Nanobody binding to a RelE family toxin

The nanobody covers a surface of helices and neighbouring strands on a type II toxin-antitoxin system RelE family toxin from Micrococcales. Valines, a leucine and a phenylalanine form a hydrophobic patch there, with glutamates nearby. All structures and outcomes below are computational predictions, not assay results.

Target sequence: MSDTPSEDRAGDPGAWNVEVTGPALSWFRQLPEKAAAAIVEFVTGPLADNPRRLSKPLTNELLGLRTARRGDYRVLFTLDPEQHVLYVHRIEHRSSVYKAR

Starting binder: EVQLVESGGGLVQPGGSLTLSCAASGFTFGDYSMAWYRQAPGKKRELVAGITKRGMKIYMDSVKGRFTISRDNAKNSVYLQMNSLRAEDTAVYYCARARSPRSVWIYLDHWGQGTLVTVSS

Computed backbone of the complex, before any changes:
């Protein structure tokens, strides 16, 4: 087999390494334990395997922010392709995302 | 009968390095997230670094790039490599285990006794 474990996720060097930023840590602390665990499983599993497919850009593309939905929550993150790292910045309950009026 | 025993603390000059170790027993180590917390005098205990059973790592911002958490499931151990130490890193460092196999590094139910790290000239 001349190819490639790179696996047929080949143009993709594998699952992204996940890091949680300091600000995101405070958001995790506000979550119920079950929600936090589910988000960690999502972020370190499906999202890390295919972050662009499972997310969409936030309207302000200048920051490179992407959002992915998990149940009643959304995960706001960025990708660093050079380092192959997914940085989690915020975890928001979906109802709390309306425009703070 | 869950036991977590930290070691490796000590007195070190600024810029120095230490490696903390935590030996775990009494549970199936590879099924649990583990964490290092620290508590400086007059401050709340705070998360320093965490590692999930699948190897996802988290660091508080002030230690990112200087500290590395790792685990060795064959040795039932979690480690914290601390480089470029600063006076503000002075604290008692605690090893902790998540409260269930499905929980994460902020919901802990077992703690070690702690190991003191002092960064001073």
């Amino acid at each position: 087999m001349s190819d490639t474990p790179s696996e047929d996720r080949a143009g993709d060097p594998g699952a992204w390494n996940v890091e949680v930023t300091g600000p995101a840590l405070s958001w995790f602390r506000q979550l119920p334990e079950k929600a936090a665990a589910a988000i960690v499983e999502f972020v370190t599993g499906p999202l890390a395997d295919n972050p662009r497919r499972l997310s969409k850009p936030l309207t302000n593309e200048l920051l490179g922010l992407r959002t992915a939905r998990r149940g009643d929550y959304r995960v706001l993150f960025t990708l660093d392709p050079e380092q192959h790292v997914l940085y989690v910045h915020r975890i928001e309950h979906r109802s709390s995302v309306y425009k703070a009026r | 009968e869950v036991q977590l025993v930290e070691s490796g603390g000590g007195l070190v000059q600024p810029g120095g390095s230490l490696t903390l170790s935590c030996a775990a027993s009494g549970f199936t180590f590879g099924d649990y997230s583990m964490a290092w917390y620290r508590q400086a005098p007059g401050k709340k205990r705070e998360l320093v670094a965490g590692i999930t059973k699948r190897g996802m790592k988290i660091y508080m911002d002030s230690v990112k790039g200087r500290f590395t958490i790792s685990r060795d499931n064959a040795k039932n151990s979690v480690y914290l490599q601390m480089n470029s130490l600063r006076a503000e890193d002075t604290a008692v460092y605690y090893c902790a285990r998540a409260r269930s196999p499905r929980s994460v590094w902020i919901y802990l139910d077992h703690w070690g006794q702690g190991t003191l790290v002092t960064v001073s000239s």

Numbering is sequential along each chain and follows no antibody scheme. Initially, the binder's CDR2 loop lies against target V18, V20, L25, V40 and T44, while CDR3 meets target F28, R29, L31, E33 and V40. Each trial mutates the parent sequence, meaning the best binder so far.

1. Computationally, the binder carrying R54I binds unfavorably compared with the parent sequence. Binder R54 rests against target T44, and the variant has no reliable pose. Isoleucine branches close to the backbone and may lack the reach or flexibility this contact needs. R54 stays.

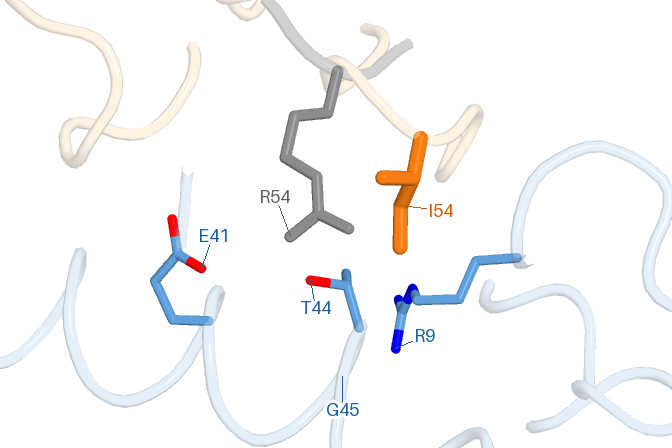
R54I beside target R9, E41, T44 and G45, with the old side chain gray, the new one orange and target residues blue. Dashes in these pictures mark polar contacts in a single prediction; some don't hold up in repeat predictions, and the text doesn't count them.

2. Judged against the parent sequence, K57F with I58K confers greatly diminished predicted binding. Binder K57 only grazes target V18, E19 and V20, whereas I58 sits against target V20 and L25. The variant cannot be placed with confidence. A charge on that hydrophobic patch is a plausible cause, but the two effects cannot be separated. Both mutations are dropped.

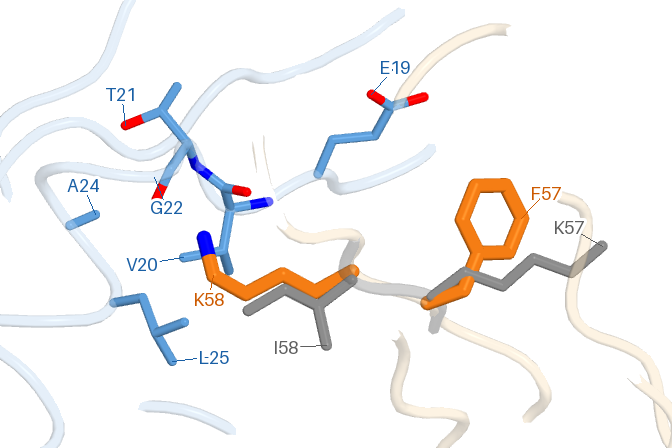
K57F and I58K, laid onto the parent's pose, with target E19, V20, T21, G22, A24 and L25.

3. What Y59N produces is essentially unaltered predicted binding. The tyrosine brushes target V20, and the asparagine brushes target E19 and V20. With such marginal contact, the aromatic ring seems to contribute little. The parent keeps Y59.

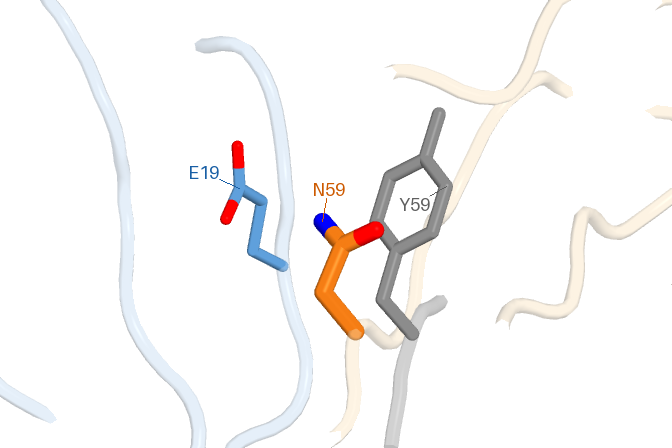
Y59N beside target E19.

4. For this binder, Y107I is predicted to be roughly binding-neutral. The tyrosine hydrogen-bonds to the backbone of target L31 and leans on target E33, while isoleucine makes no lasting contact. Elsewhere, binder I58 picks up target T21, and binder W105 trades target V40 for L25, which may offset the loss. Y107 is retained.

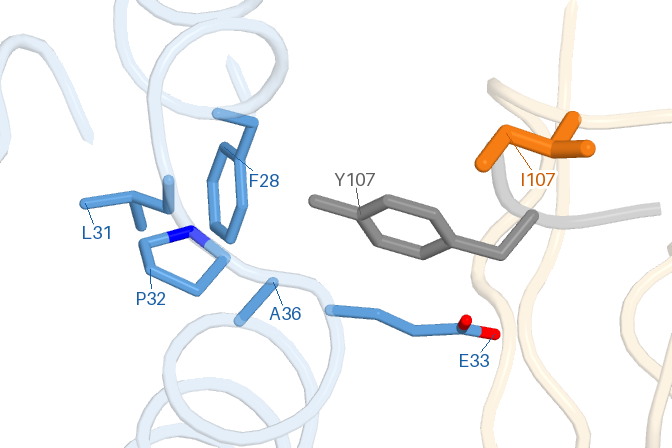
Y107I with target F28, L31, P32, E33 and A36.

5. Computed affinity following M56D with I106P turns out far lower. Binder M56 nestles among target V18, V40 and T44, and binder I106 lies against target F28 and R29. No dependable pose emerges for the variant. Aspartate would be costly to bury, and proline could distort CDR3, so either or both may be responsible. Neither is kept.

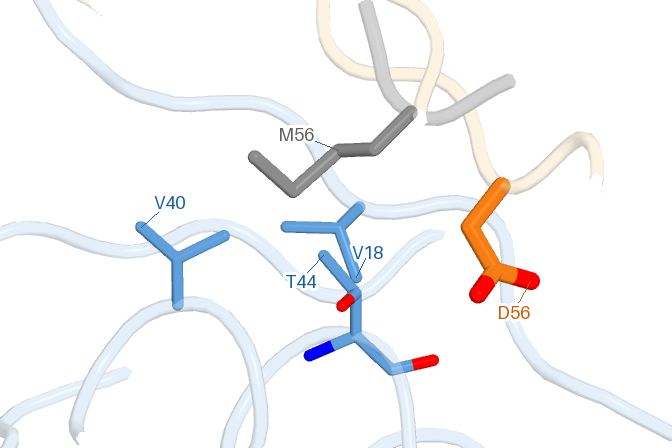
M56D with target V18, V40 and T44.

6. The R54M variant is predicted to associate about as readily as the parent sequence. Methionine preserves the contact with target T44, while binder W105 shifts from target V40 to L25. Alongside R54I, this suggests that a long, flexible side chain matters more here than charge. The parent is unchanged.

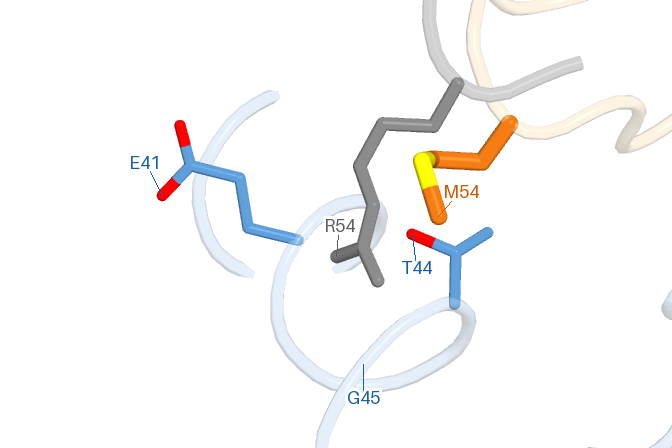
R54M with target E41, T44 and G45.

7. Computationally, the binder carrying M56W binds comparably to the parent sequence. Tryptophan retains methionine's contacts with target V18, V40 and T44, adds target V20, and hydrogen-bonds to the V18 backbone. The site apparently accepts a larger hydrophobic group, though the extra contacts bring no clear advantage. M56 stays.

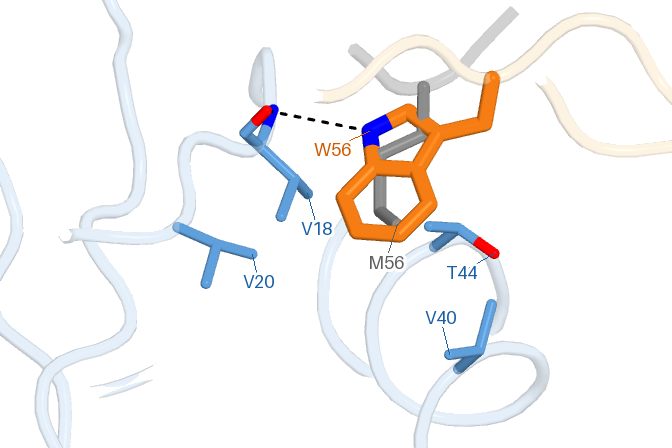
M56W with target V18, V20, V40 and T44.

8. Judged against the parent sequence, S103K confers diminished predicted binding. Serine hydrogen-bonds to target E33, and the variant's placement is uncertain. Although lysine complements glutamate in charge, it may be too long for a spot where a small hydroxyl already reaches its partner. S103 is retained.

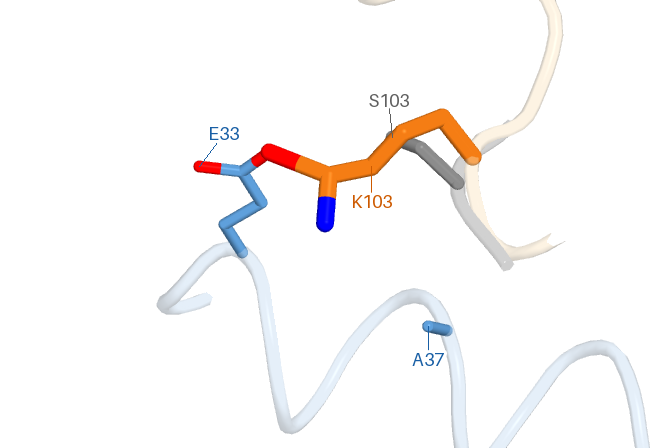
S103K with target E33 and A37.

9. What T52S and I58G together produce is tighter predicted binding. Binder position 52 loses its contact with target V40, and position 58, formerly against target V20 and L25, now only skims V20. Binder W105 moves from target V40 to L25. Smaller side chains may let the loops settle better, but the same W105 shift accompanies neutral outcomes in trials 4 and 6, so the contacts do not fully explain the gain. Neither mutation can be credited alone, and both enter the parent sequence.

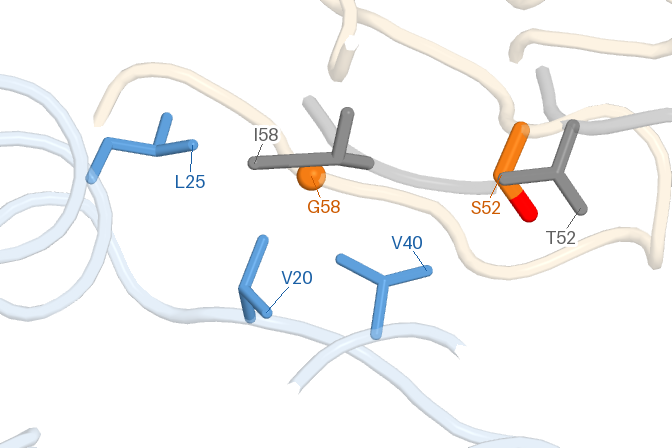
T52S and I58G with target V20, L25 and V40.

10. For this binder, W105I severely hinders predicted binding. Tryptophan spans target V20 and L25, whereas isoleucine reaches only L25. Hydrophobicity alone seems insufficient, and the broad indole ring is probably needed to cover the patch. W105 stays.

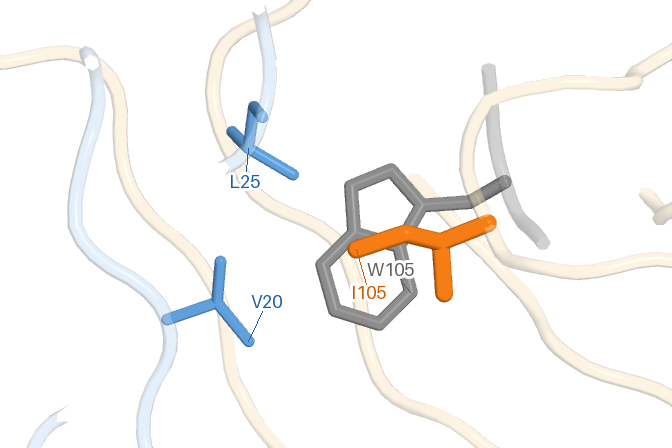
W105I with target V20 and L25.

11. Modelled affinity following Y107P turns out far lower. In the current parent, tyrosine hydrogen-bonds to the backbone of target F28 and L31 and rests on target E33. The variant yields no trustworthy pose. Since isoleucine is tolerated here in the earlier parent, proline's restricted backbone and missing amide hydrogen are likelier causes than loss of the ring. The mutation is discarded.

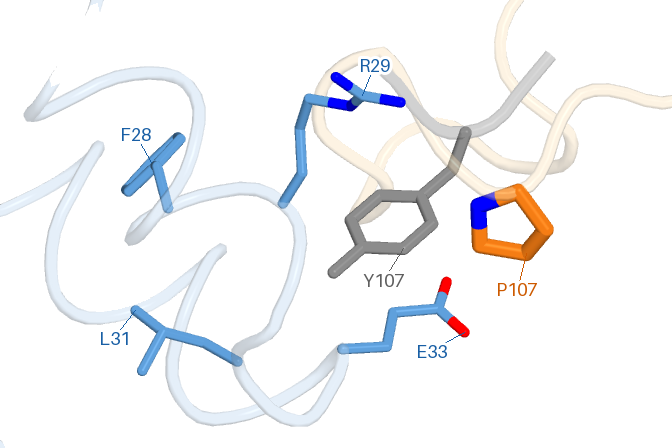
Y107P with target F28, R29, L31 and E33.

12. The I106L variant is predicted to associate more readily than the parent sequence. Both isomers lie against target F28 and R29, so the contacts do not explain the difference. Moving the branch point away from the backbone may improve the fit against the helix. I106L is carried forward.

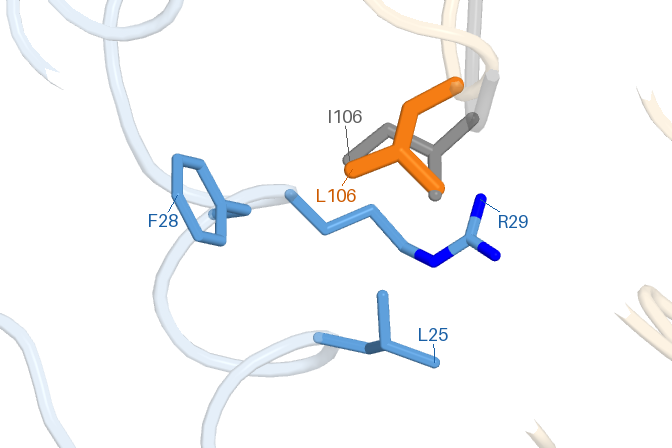
I106L with target L25, F28 and R29.

13. Computationally, the binder carrying R99F binds very unfavorably compared with the parent sequence. Arginine forms a salt bridge with target E33. Phenylalanine still touches that glutamate but offers neither a positive charge nor a hydrogen-bond donor, which probably accounts for the loss. R99 stays.

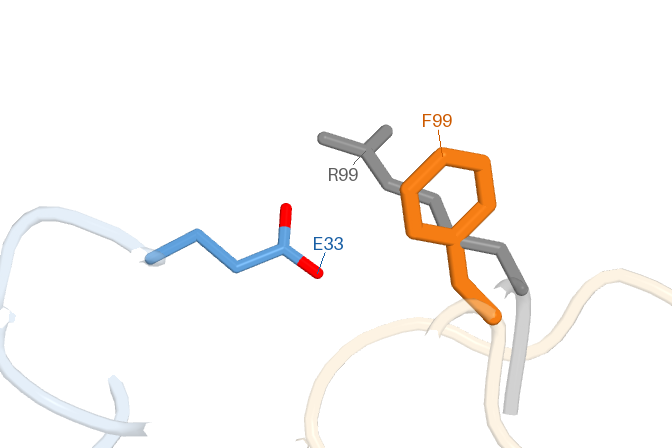
R99F beside target E33.

14. Judged against the parent sequence, G58R confers sharply diminished predicted binding. Glycine makes only glancing contact with target V20 and L25, and the variant cannot be reliably positioned. Arginine probably brings too much bulk and charge to this nonpolar surface, a reading consistent with the pair containing I58K. G58 remains.

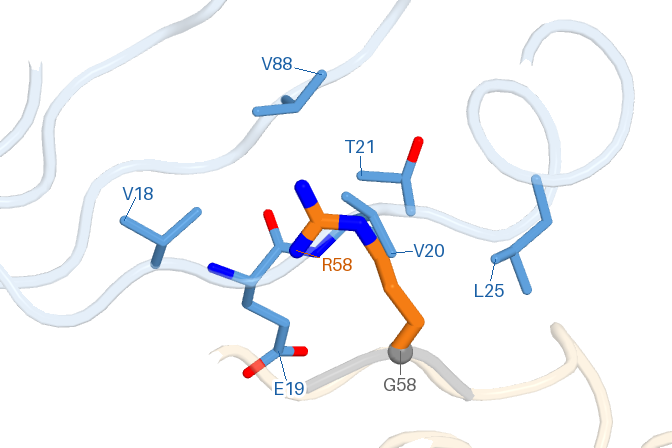
G58R, laid onto the parent's pose, with target V18, E19, V20, T21, L25 and V88.

15. What S103R produces is much weaker predicted binding. Arginine replaces serine's hydrogen bond to target E33 with a salt bridge and close packing, so the contacts alone do not account for the loss. Together with S103K, the result suggests that long, positive side chains crowd the loop or compete with binder R99 for that glutamate. S103 is kept.

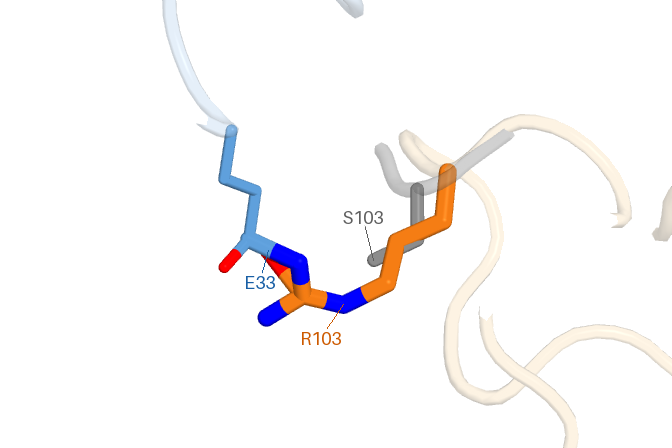
S103R beside target E33.

16. For this binder, V104L helps predicted binding. Valine touches target A36 and V40, whereas the longer leucine settles against target F28. Elsewhere, binder K53 gains a salt bridge with target E41, binder S100 a hydrogen bond to target E33, and binder Y107 one to the backbone of target R29. Reaching the aromatic ring may seat the whole binder more snugly. V104L joins the parent sequence.

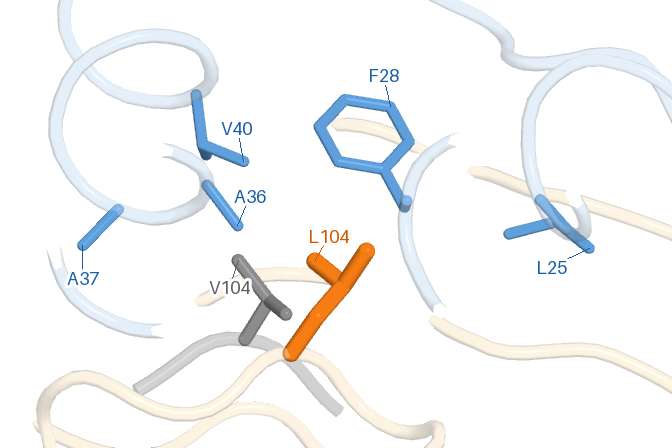
V104L with target L25, F28, A36, A37 and V40.

17. Computed affinity following G55Y turns out essentially unchanged. Glycine and tyrosine alike scarcely reach target V18, so the added ring probably points away from the interface. G55 stays.

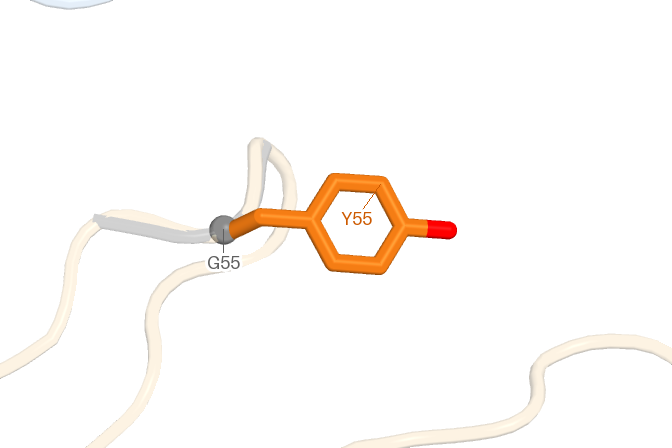
G55Y, with no target residue close enough to be drawn.

The best design in the series carries T52S, I58G, V104L and I106L. It ranks far above the starting binder in predicted binding, and its interface is modelled with confidence.

Final binder: EVQLVESGGGLVQPGGSLTLSCAASGFTFGDYSMAWYRQAPGKKRELVAGISKRGMKGYMDSVKGRFTISRDNAKNSVYLQMNSLRAEDTAVYYCARARSPRSLWLYLDHWGQGTLVTVSS

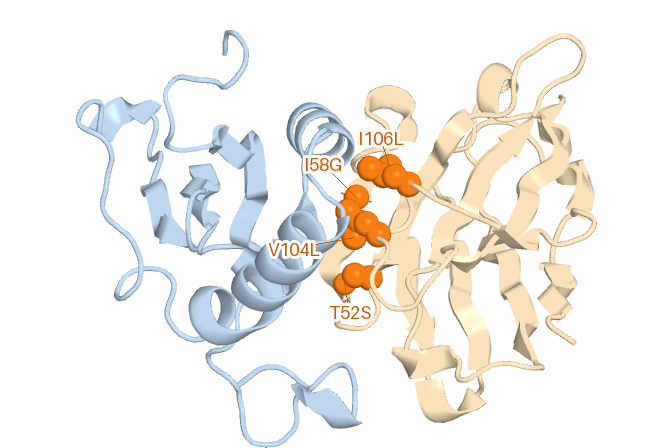
The final complex, with the target pale blue, the binder pale orange and side chains that differ from the start as orange spheres.

Against this target, the predictions favor a hydrophobic stretch of CDR3 with carefully matched shapes: leucine at binder position 104 against target F28, tryptophan at 105 across target V20 and L25, and leucine at 106 against target L25 and R29. The β-branched alternative tried at each position fares worse. Target E33 is best served by a salt bridge from binder R99 and hydrogen bonds from the small binder residues S100 and S103.

In CDR2, the predictions favor methionine or tryptophan at 56 over target V18, V20, V40 and T44, a long, flexible side chain at 54 beside target T44, and the small pair S52 and G58. In the final model, the backbone of binder K57 also pairs with that of target V18 and V20, while binder K53 and R54 form salt bridges with target E41, and binder K64 with target E19. Binder positions 55 and 59 tolerate the mutations tried. The predictions argue against long, positive side chains at 58 or 103, proline at 107, and giving up the arginine at 99 or the indole at 105. Aspartate at 56 and proline at 106 are disfavored as a pair.